The surface covered by this binder brought together the target's N-terminal loop, a loop leaving a helix, and a stretch running from the end of another helix into a strand. It offered a mixture of exposed backbone, hydrophobic side chains and charges. The target was a bacterial transposase IS110-like N-terminal domain-containing protein, and the binder was an antibody Fv.

Target sequence: MNFGPVAGIDVSKSFSDMCILSPDNQIFAQTKIYHDSTSMKHAEALLKKAADAFGSRPAVVMEATSHYHLSLFQFFSDCGYDVLVVNPLQSSSMKDFSI

Starting design: VH: QVQLVQSGAEVKKPGSSVKVSCKSSGGTFKNQVISWVRQAPGQGLDWMGGIYVRNGKTAYAQKFQGRVTISADIFSNTAYMELNSLTSEDTAVYFCARNQPELSISALAVWGQGTTVTVSS VL: QSALTQPPAVSGTPGQRVTISCSGSDSNIGIGNVNWYQQFPGTAPKLLIYSNKNRPSVVPDRFSGSKSGTSASLAISGLQSEDEAEYYCAAAMAISAFPVFGGGTQLTVL

Folding the sequences together gives this model.
């Protein structure tokens, strides 16, 4: 059960898709992250906009994929976000509960 | 300055219910997550549940599921916790606490003074 | 029944450094954040450390937090008699419905 906005990140080899949901489960913003510093900073700027709009920092959720998620995990963790990394089996099960 | 002020001590009989209030002043109440945490005499902290005031969504610890109801009233800036079917094992100090959501969703930054609930026959 | 294990007691003398451990699992500390609380007898807990290592501005810098793997640690350097209190770790997962507390550690200043 989430007590604030949530950013879901669908991690892949070439890029990742981020979707920021409001506390009411409506899409606030979406972007692609190409795993370079410029696009990751843009993604954080959207997280900050969501934090301003909803009065709380988004939780960041991503799936573990071989090694492609590691730079995203490190970046958002260093920025001070609460980050959850789930494996593919857990990710499939979590889709049954909500996002 | 942000404060949480709770209702006064209560003495209850087994089988009854108790409803504790927690009034928030300062900050934006709507953006807060209000948690309820109890502490039995000589024991540790035991999270009961919480509410995200903006949308009214609640979560409860498994051991209290079905006995506890948490609510909030935006117009009075007050959160409530109601615990049903009381037994002597529910004798404890009940705290409300809130986050500071611009820094951390989960950290309980501000705590009420506590409400002692005594359950005895 | 806490998912987070703390030693029941720790002691030190004034001026020393003490640490309080908090052991969890992949499903709490491993994927989440750790907060620390200080509680004096008869009072409400007070937030000491949030998001593993961050201090609220009112907390002296002799308090520090760290996290490694499935464990967390609170360190108190320059121990003072007023640090004698109960200390709790808590794990909070980004999407979990259940923040969890450790069992608490009584710090005695000898």
């Amino acid at each position: 059960m989430n007590f604030g906005p949530v950013a879901g990140i669908d991690v892949s080899k070439s890029f990742s898709d981020m979707c920021i949901l409001s506390p009411d489960n409506q899409i606030f913003a979406q972007t692609k992250i190409y795993h370079d510093s410029t696009s990751m900073k843009h993604a954080e700027a959207l997280l900050k906009k969501a934090a301003d709009a909803f009065g709380s920092r988004p939780a960041v959720v991503m799936e573990a994929t071989s090694h492609y998620h590691l730079s995203l995990f490190q970046f958002f963790s260093d920025c001070g976000y609460d980050v959850l990394v789930v494996n593919p089996l857990q990710s499939s099960s979590m889709k049954d509960f909500s996002i | 300055q942000v404060q949480l002020v709770q209702s006064g001590a209560e003495v209850k009989k087994p089988g009854s219910s108790v409803k504790v209030s927690c009034k928030s002043s300062g900050g934006t109440f709507k953006n807060q997550v209000i948690s309820w945490v109890r502490q039995a005499p000589g024991q540790g902290l035991d999270w009961m549940g919480g509410i995200y005031v903006r949308n009214g969504k609640t979560a409860y610890a498994q051991k209290f599921q079905g006995r506890v109801t948490i609510s909030a009233d935006i117009f009075s800036n007050t959160a409530y916790m109601e615990l049903n079917s009381l037994t002597s094992e529910d004798t404890a100090v009940y705290f409300c606490a809130r986050n500071q959501p611009e820094l951390s969703i989960s950290a309980l930054a501000v705590w009420g003074q506590g409400t002692t609930v005594t359950v005895s026959s | 029944q806490s998912a987070l294990t703390q030693p029941p007691a720790v002691s030190g003398t004034p001026g020393q450094r003490v640490t309080i451990s908090c052991s969890g699992s992949d499903s709490n500390i491993g994927i989440g954040n750790v907060n620390w609380y200080q509680q004096f007898p008869g009072t409400a807990p007070k937030l000491l450390i949030y998001s593993n290592k961050n201090r609220p501005s009112v907390v002296p810098d002799r308090f520090s937090g760290s996290k490694s793997g499935t464990s967390a640690s609170l360190a108190i350097s320059g121990l003072q008699s007023e640090d004698e209190a109960e200390y709790y770790c808590a794990a909070a997962m980004a999407i979990s419905a259940f923040p969890v507390f450790g069992g608490g550690t009584q710090l005695t200043v000898l």

All structures and outcomes came from computation, and none was measured in an experiment. Binder residues carry the prefix H: (heavy chain) or L: (light chain), target residues carry none, and numbering is sequential along each chain. Each round made one substitution in the parent, meaning the best design up to that point.

## Round 1: L:Ser51 to Thr

Following the substitution of L:Ser51 to Thr in CDR-L2, the complex was predicted to be less stable. Threonine kept the hydroxyl and added a methyl group, but neither design could be placed reliably on the target, so no contact explained the decline. The starting design remained the parent.

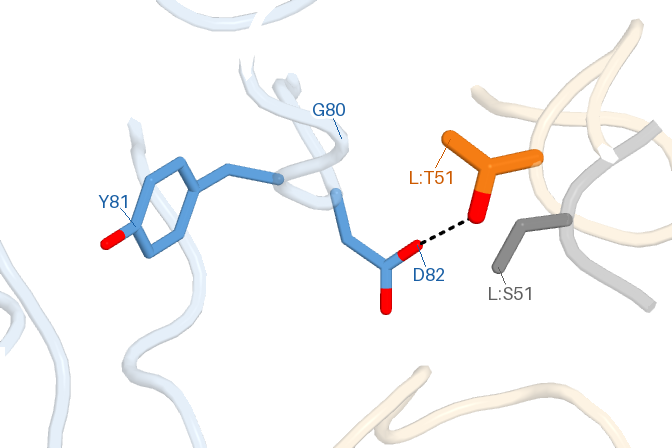
L:Ser51 to Thr near Gly80, Tyr81 and Asp82, with the old side chain gray, the new one orange and target residues blue. Here and below, any dashes link polar atoms that lie close in one sampled model; some don't hold up in repeat predictions, and the text doesn't count them.

## Round 2: H:Asn99 to Arg

Versus the parent, the H:Asn99 to Arg variant was predicted to be the stronger binder. A well-defined binding mode appeared, in which this CDR-H3 arginine hydrogen-bonded to Ser56 and the backbone of Phe3. Its greater length and donor-rich tip probably reached partners that asparagine could not. The substitution was carried forward.

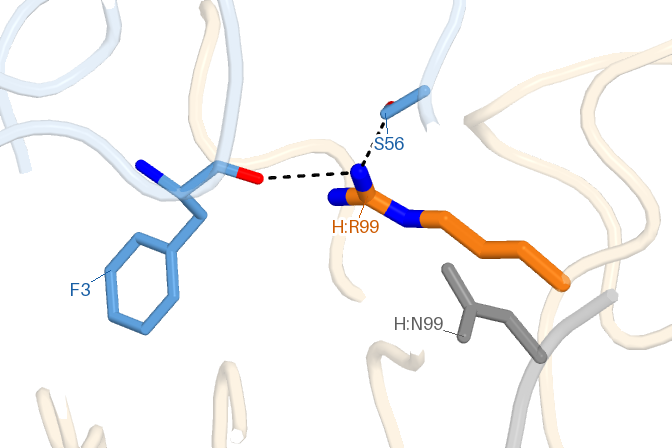
H:Asn99 to Arg, with target residues Phe3 and Ser56.

## Round 3: L:Ser96 to Arg

The modelled grip of the L:Ser96 to Arg variant loosened greatly. The small CDR-L3 serine had rested against Phe3, whereas with arginine the binder had no dependable placement. A long, charged side chain may have been too much to fit beside that ring. Serine was retained.

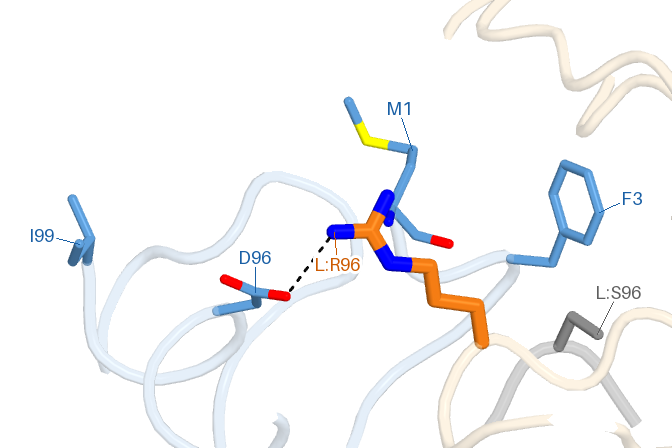
L:Ser96 to Arg, with target residues Met1, Phe3, Asp96 and Ile99.

## Round 4: H:Thr58 to Ile

H:Thr58 to Ile was expected to leave the binder about as potent at binding as the parent. Both side chains only grazed Phe3 from CDR-H2, which probably explained why exchanging a hydroxyl for hydrocarbon mattered little. The parent was unchanged.

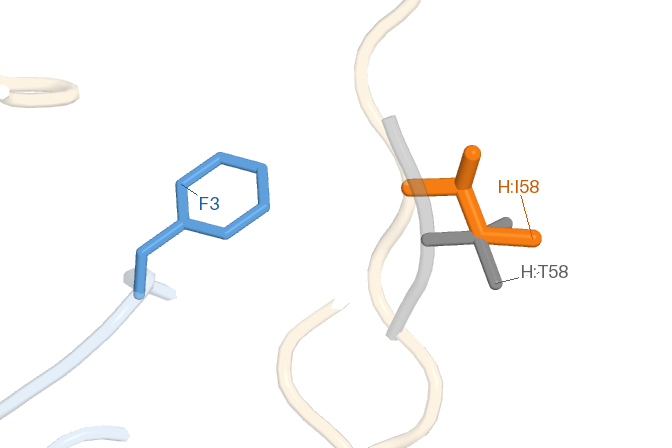
H:Thr58 to Ile, with target residue Phe3.

## Round 5: H:Ile105 to Tyr

The model indicated that H:Ile105 to Tyr strengthened the interface. In CDR-H3, isoleucine had lain against Arg57, Ala59 and Asp82, with its backbone hydrogen-bonded to Asp82. Tyrosine still packed against Ala59 and Asp82, also covered Phe3, Gly4 and Pro58, and hydrogen-bonded to the backbone of Phe3 and Gly4.

Nearby, H:Arg99 settled against Ser56 and L:Asn33 against Asp82, although H:Asn55 lost its bond to the Asn2 backbone. The long aromatic side chain seemed to help by bridging the N-terminal loop and the Asp82 region. This variant became the parent.

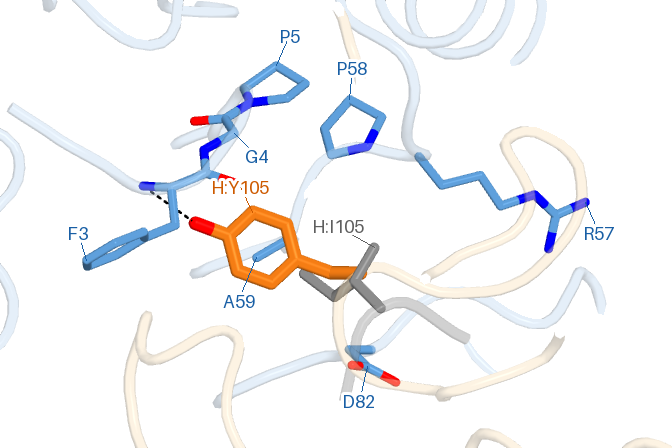
H:Ile105 to Tyr, with target residues including Phe3, Gly4, Arg57, Ala59 and Asp82.

## Round 6: H:Arg99 to Ala

Following H:Arg99 to Ala, the computed complex was far less stable. Arginine had bonded to Ser56 and the Phe3 backbone while leaning on Ser56. A methyl group offered neither that reach nor any side-chain donor, which probably explained why no clear binding mode survived. Arginine stayed.

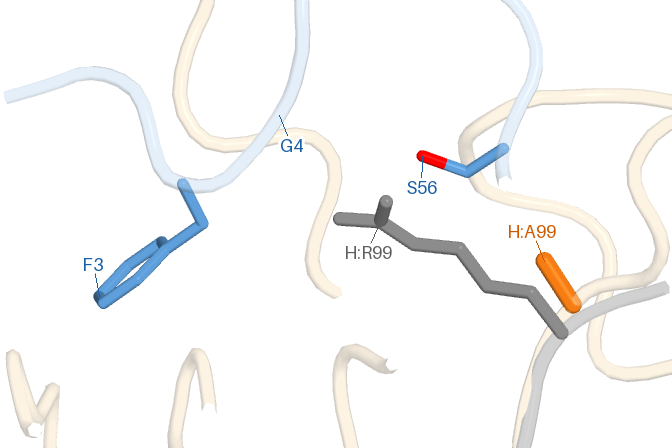
H:Arg99 to Ala, with target residues Phe3, Gly4 and Ser56.

## Round 7: H:Arg99 to His

Versus the parent, the H:Arg99 to His variant was predicted to be a much weaker binder, and it too lacked a reliable placement. Histidine can form hydrogen bonds, but it is shorter than arginine and mostly neutral. Together with asparagine and alanine, it suggested that this position needed length, positive charge or both. The substitution was dropped.

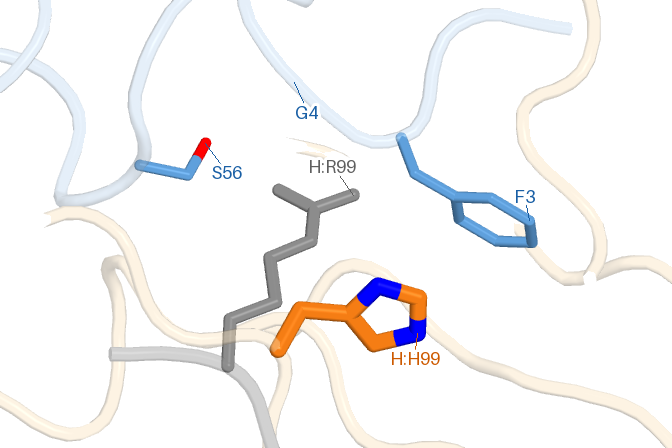
H:Arg99 to His, with target residues Phe3, Gly4 and Ser56.

## Round 8: L:Tyr50 to Glu

The predicted grip of the L:Tyr50 to Glu variant loosened sharply. This framework tyrosine had lain against Gly80, and without it the binder's position became uncertain. Glycine leaves its backbone open to a flat ring, while glutamate lacked such a face and may also have been repelled by nearby Asp82. Tyrosine was kept.

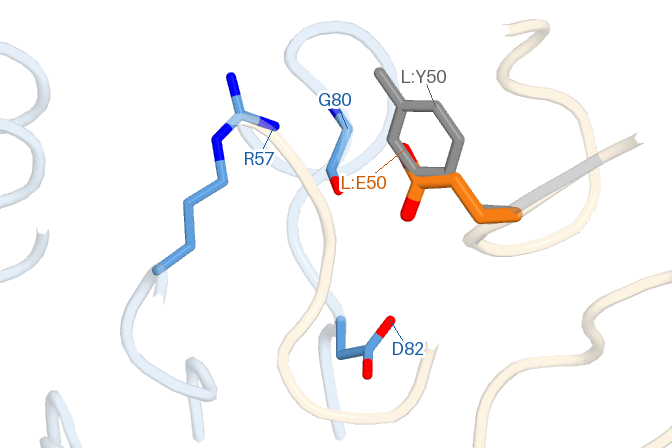
L:Tyr50 to Glu, with the variant laid onto the parent's pose beside target residues Arg57, Gly80 and Asp82.

## Round 9: H:Glu102 to Asp

H:Glu102 to Asp was predicted to render the binder far more potent at binding the target. Both residues hydrogen-bonded to Arg57 through their own backbone in CDR-H3. Elsewhere, H:Arg54 gained a bond to the Ala53 backbone, and L:Ile95 lost contact with Val6.

These changes did not account for so large a gain. The shorter side chain may have steadied the loop while preserving its charge, but that was conjecture. Aspartate was carried forward.

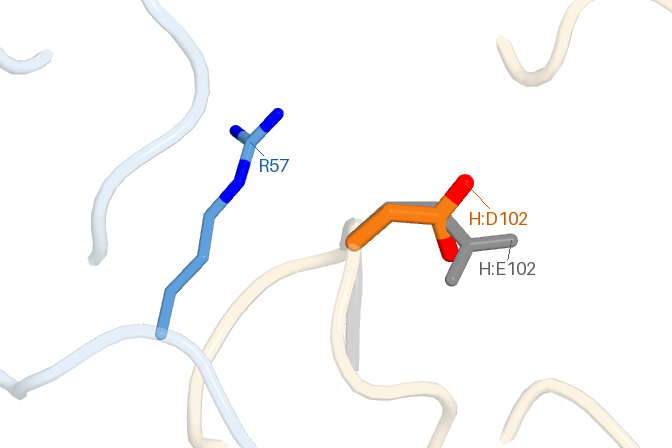
H:Glu102 to Asp, with target residue Arg57.

## Round 10: L:Gly32 to Asn

According to the model, L:Gly32 to Asn weakened the interface. This CDR-L1 position merely traded a faint contact with Val83 for one with Leu84. However, L:Ser51 lost its hydrogen bonds to Asp82 and the Gly80 backbone, and H:Arg99 lost its bond to Ser56. Adding a side chain may have shifted the fit, at a cost that new contacts from H:Asn31 and H:Tyr105 did not repay. Glycine remained.

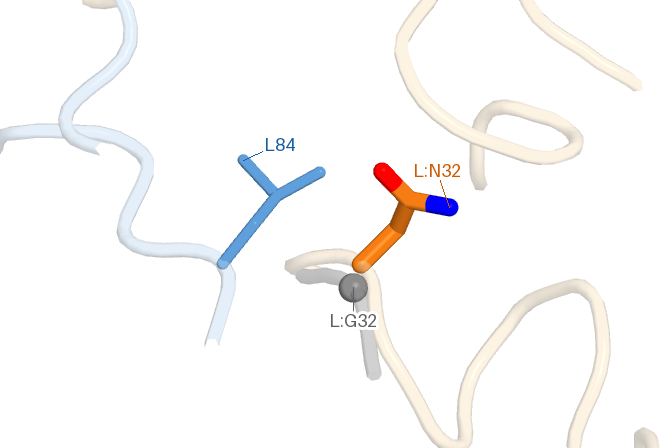
L:Gly32 to Asn, with target residue Leu84.

## Round 11: H:Ala59 to Met

Following H:Ala59 to Met in CDR-H2, the modelled complex was about equally stable. Both residues packed against Phe3, so the longer side chain found no new partner. H:Asn31 gained a bond to the Ala53 backbone while other contacts lapsed, including the bond from H:Arg99 to Ser56. These shifts apparently balanced, and the parent stood.

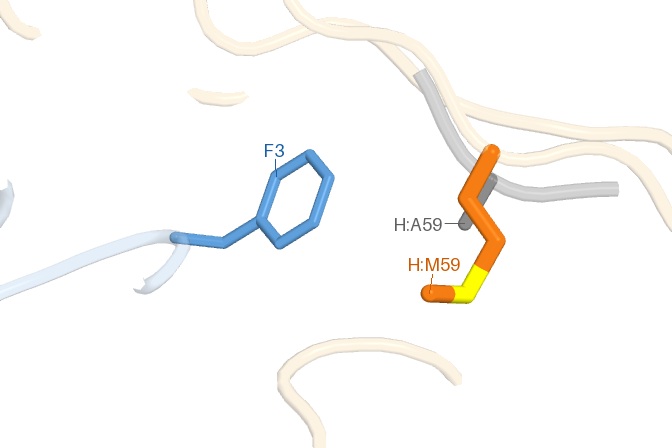
H:Ala59 to Met, with target residue Phe3.

## Round 12: H:Tyr105 to Leu

Compared with the parent, the H:Tyr105 to Leu variant was expected to be a far weaker binder. Tyrosine had packed against Phe3, Gly4, Ala59 and Asp82, all of which leucine only brushed. Surrounding hydrogen bonds also rearranged, and the H:Ser106 backbone let go of Asp82.

In this parent, tyrosine no longer showed the hydrogen bonds seen in round 5. Its advantage over both leucine and isoleucine therefore probably owed much to the size and shape of its ring. It was retained.

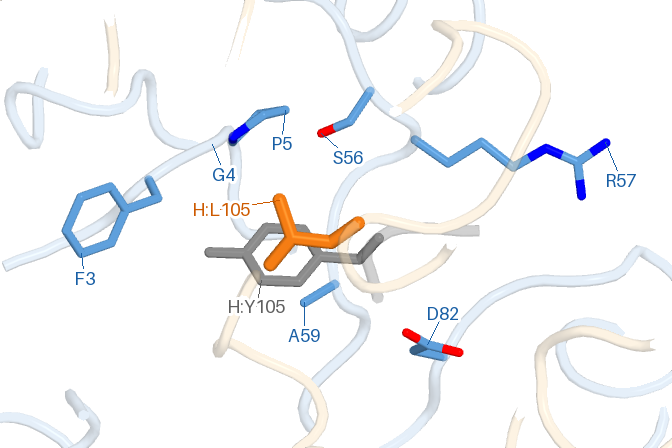
H:Tyr105 to Leu, with target residues including Phe3, Gly4, Ala59 and Asp82.

## Round 13: L:Ser51 to Met

The computed grip of the L:Ser51 to Met variant loosened greatly. Serine had sat against Gly80, hydrogen-bonding to Asp82 and the backbone of Gly80 and Tyr81. Methionine simply lay against Asp82, and the backbone bonds from H:Pro101 and H:Asp102 to Arg57 also disappeared. Since threonine had fared worse in round 1 despite its hydroxyl, the site seemed to favor small size as well as polarity. Serine stayed.

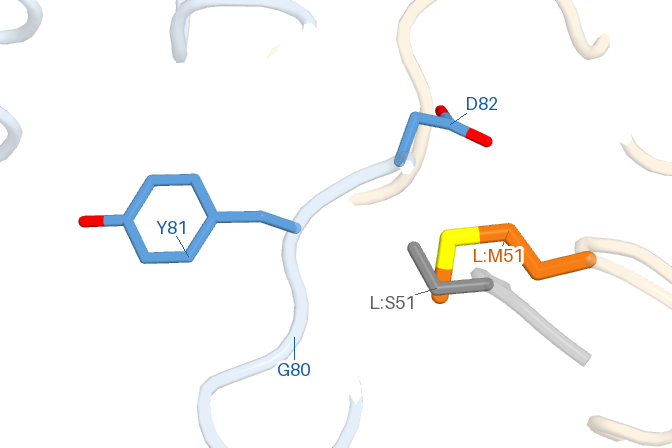
L:Ser51 to Met, with target residues Gly80, Tyr81 and Asp82.

## Round 14: L:Ala97 to Pro

L:Ala97 to Pro was predicted to make the binder more potent at binding than the parent. Alanine had only skimmed Phe3, whereas proline packed against it and may also have stiffened CDR-L3. H:Asn31 gained a bond to the Ala53 backbone, and H:Tyr105 reached Pro5. In exchange, H:Val33 and H:Ala59 drew away from Phe3, and H:Arg99 lost its bond to Ser56. This variant became the parent.

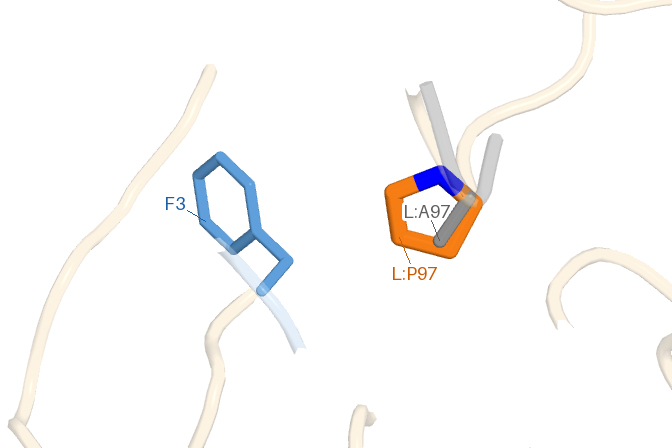
L:Ala97 to Pro, with target residue Phe3.

## Round 15: L:Ile31 to Leu

In the model, L:Ile31 to Leu left the interface about as strong as before. The CDR-L1 isoleucine had contacted Val86 and Met94, while leucine contacted Leu84 and Val86, and L:Ile95 parted from Phe97. Either isomer seemed able to cover this hydrophobic patch. The parent was kept.

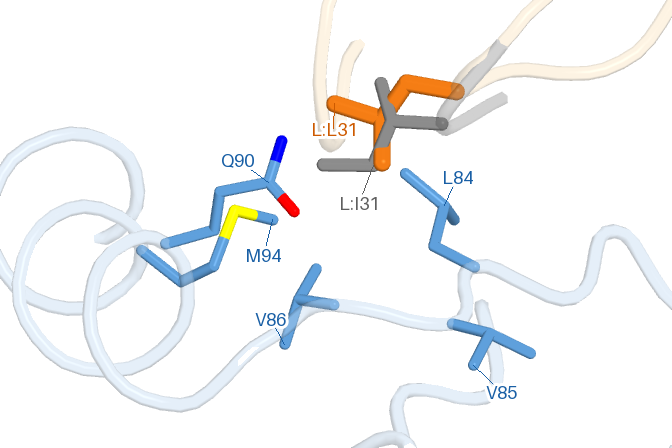
L:Ile31 to Leu, with target residues including Leu84, Val86 and Met94.

## Round 16: H:Lys57 to Tyr

After H:Lys57 to Tyr in CDR-H2, the complex was predicted to be about equally stable. Tyrosine preserved lysine's packing against Met1 and Phe3 but lacked its hydrogen bond to the Met1 backbone. A bond to a chain terminus, which is often mobile, may have been worth little. The substitution was not adopted.

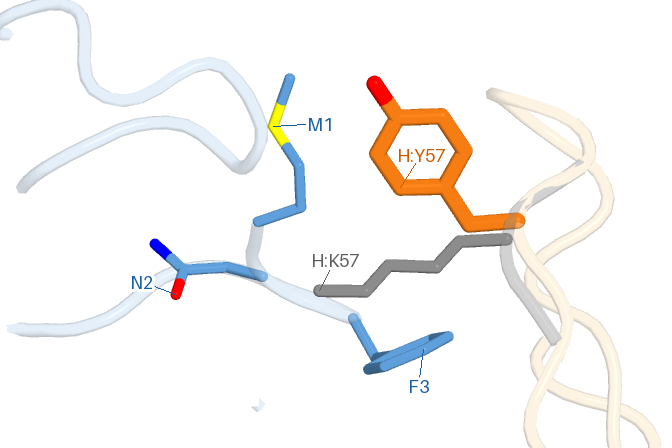
H:Lys57 to Tyr, with target residues Met1, Asn2 and Phe3.

## Round 17: H:Leu103 to Val

Versus the parent, the H:Leu103 to Val variant was computed to be about as good a binder. The CDR-H3 leucine had shared a main-chain hydrogen bond with Arg57, whereas valine only grazed Arg57 and Gly80. H:Pro101 also lost its bond to Arg57, but new packing of H:Ser104 against Asp82 and H:Tyr105 against Pro58 may have compensated. Leucine remained.

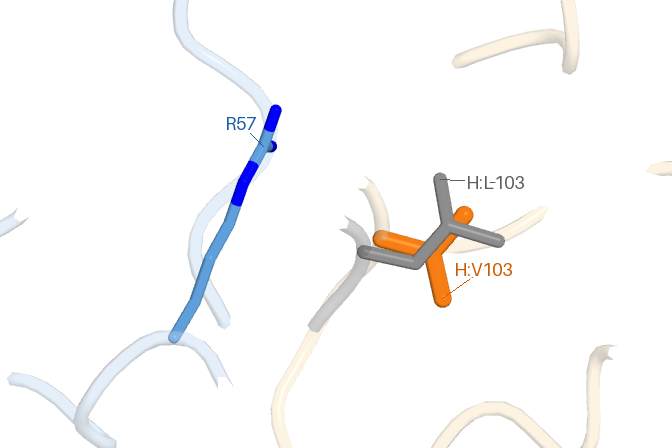
H:Leu103 to Val, with target residue Arg57.

## Round 18: L:Pro97 to Ser

The predicted grip of the L:Pro97 to Ser variant loosened. Serine, like alanine before it, hardly reached Phe3. H:Val33 and H:Ala59 returned to that ring and H:Tyr105 bonded to its backbone, but H:Asn55 lost hold of Met1 and Asn2, and L:Ser51 lost its bond to Gly80. The result again pointed to proline's packing or rigidity, and proline was kept.

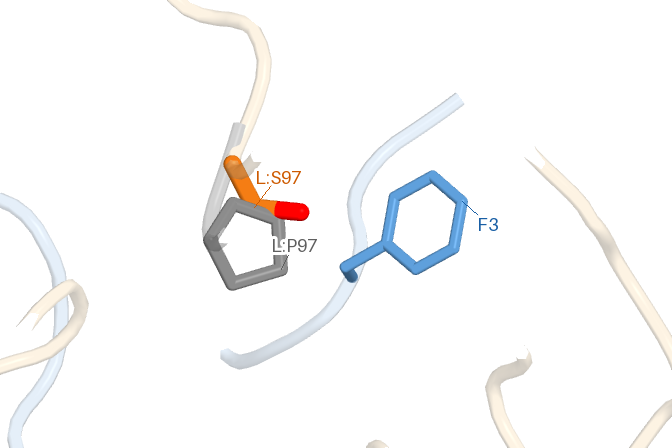
L:Pro97 to Ser, with target residue Phe3.

## The resulting design and its lessons

The best design was that of round 14, which combined H:Asn99 to Arg, H:Ile105 to Tyr, H:Glu102 to Asp and L:Ala97 to Pro. It was predicted to bind far better than the start, through a confidently modelled interface.

Final design: VH: QVQLVQSGAEVKKPGSSVKVSCKSSGGTFKNQVISWVRQAPGQGLDWMGGIYVRNGKTAYAQKFQGRVTISADIFSNTAYMELNSLTSEDTAVYFCARRQPDLSYSALAVWGQGTTVTVSS VL: QSALTQPPAVSGTPGQRVTISCSGSDSNIGIGNVNWYQQFPGTAPKLLIYSNKNRPSVVPDRFSGSKSGTSASLAISGLQSEDEAEYYCAAAMAISPFPVFGGGTQLTVL

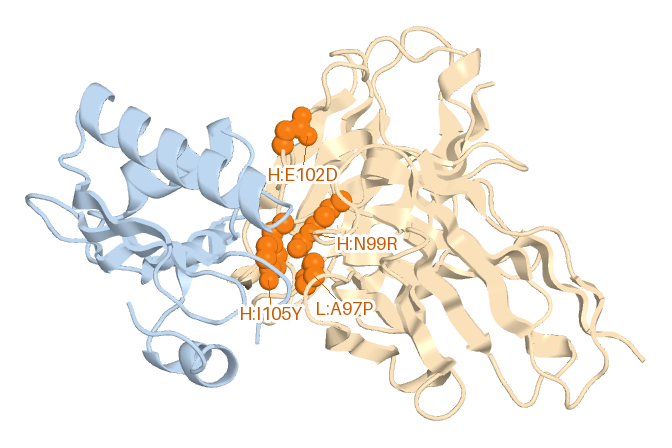
The whole final complex, with the target pale blue, the binder pale orange and the side chains that differ from the start as orange spheres.

The predictions favored a binder that held Phe3 and Asp82 together, with CDR-H3 also following the Gly55 to Arg57 loop. In CDR-H3 they preferred a long, positively charged donor at H:99 to reach the Phe3 backbone and a broad aromatic ring at H:105 to span the site. They also preferred aspartate to glutamate at H:102, for reasons the contacts left unclear.

In the light chain, they favored proline at L:97 against Phe3, tyrosine at L:50 over Gly80, and a small hydroxyl-bearing serine at L:51 beside Asp82. Either isoleucine or leucine served at L:31, and the substitutions tried at H:57, H:58, H:59 and H:103 made little difference.

The predictions argued against shortening H:Arg99, replacing the H:Tyr105 ring with an aliphatic side chain, placing an acid at L:50, or enlarging the small residues L:Gly32, L:Ser51 and L:Ser96.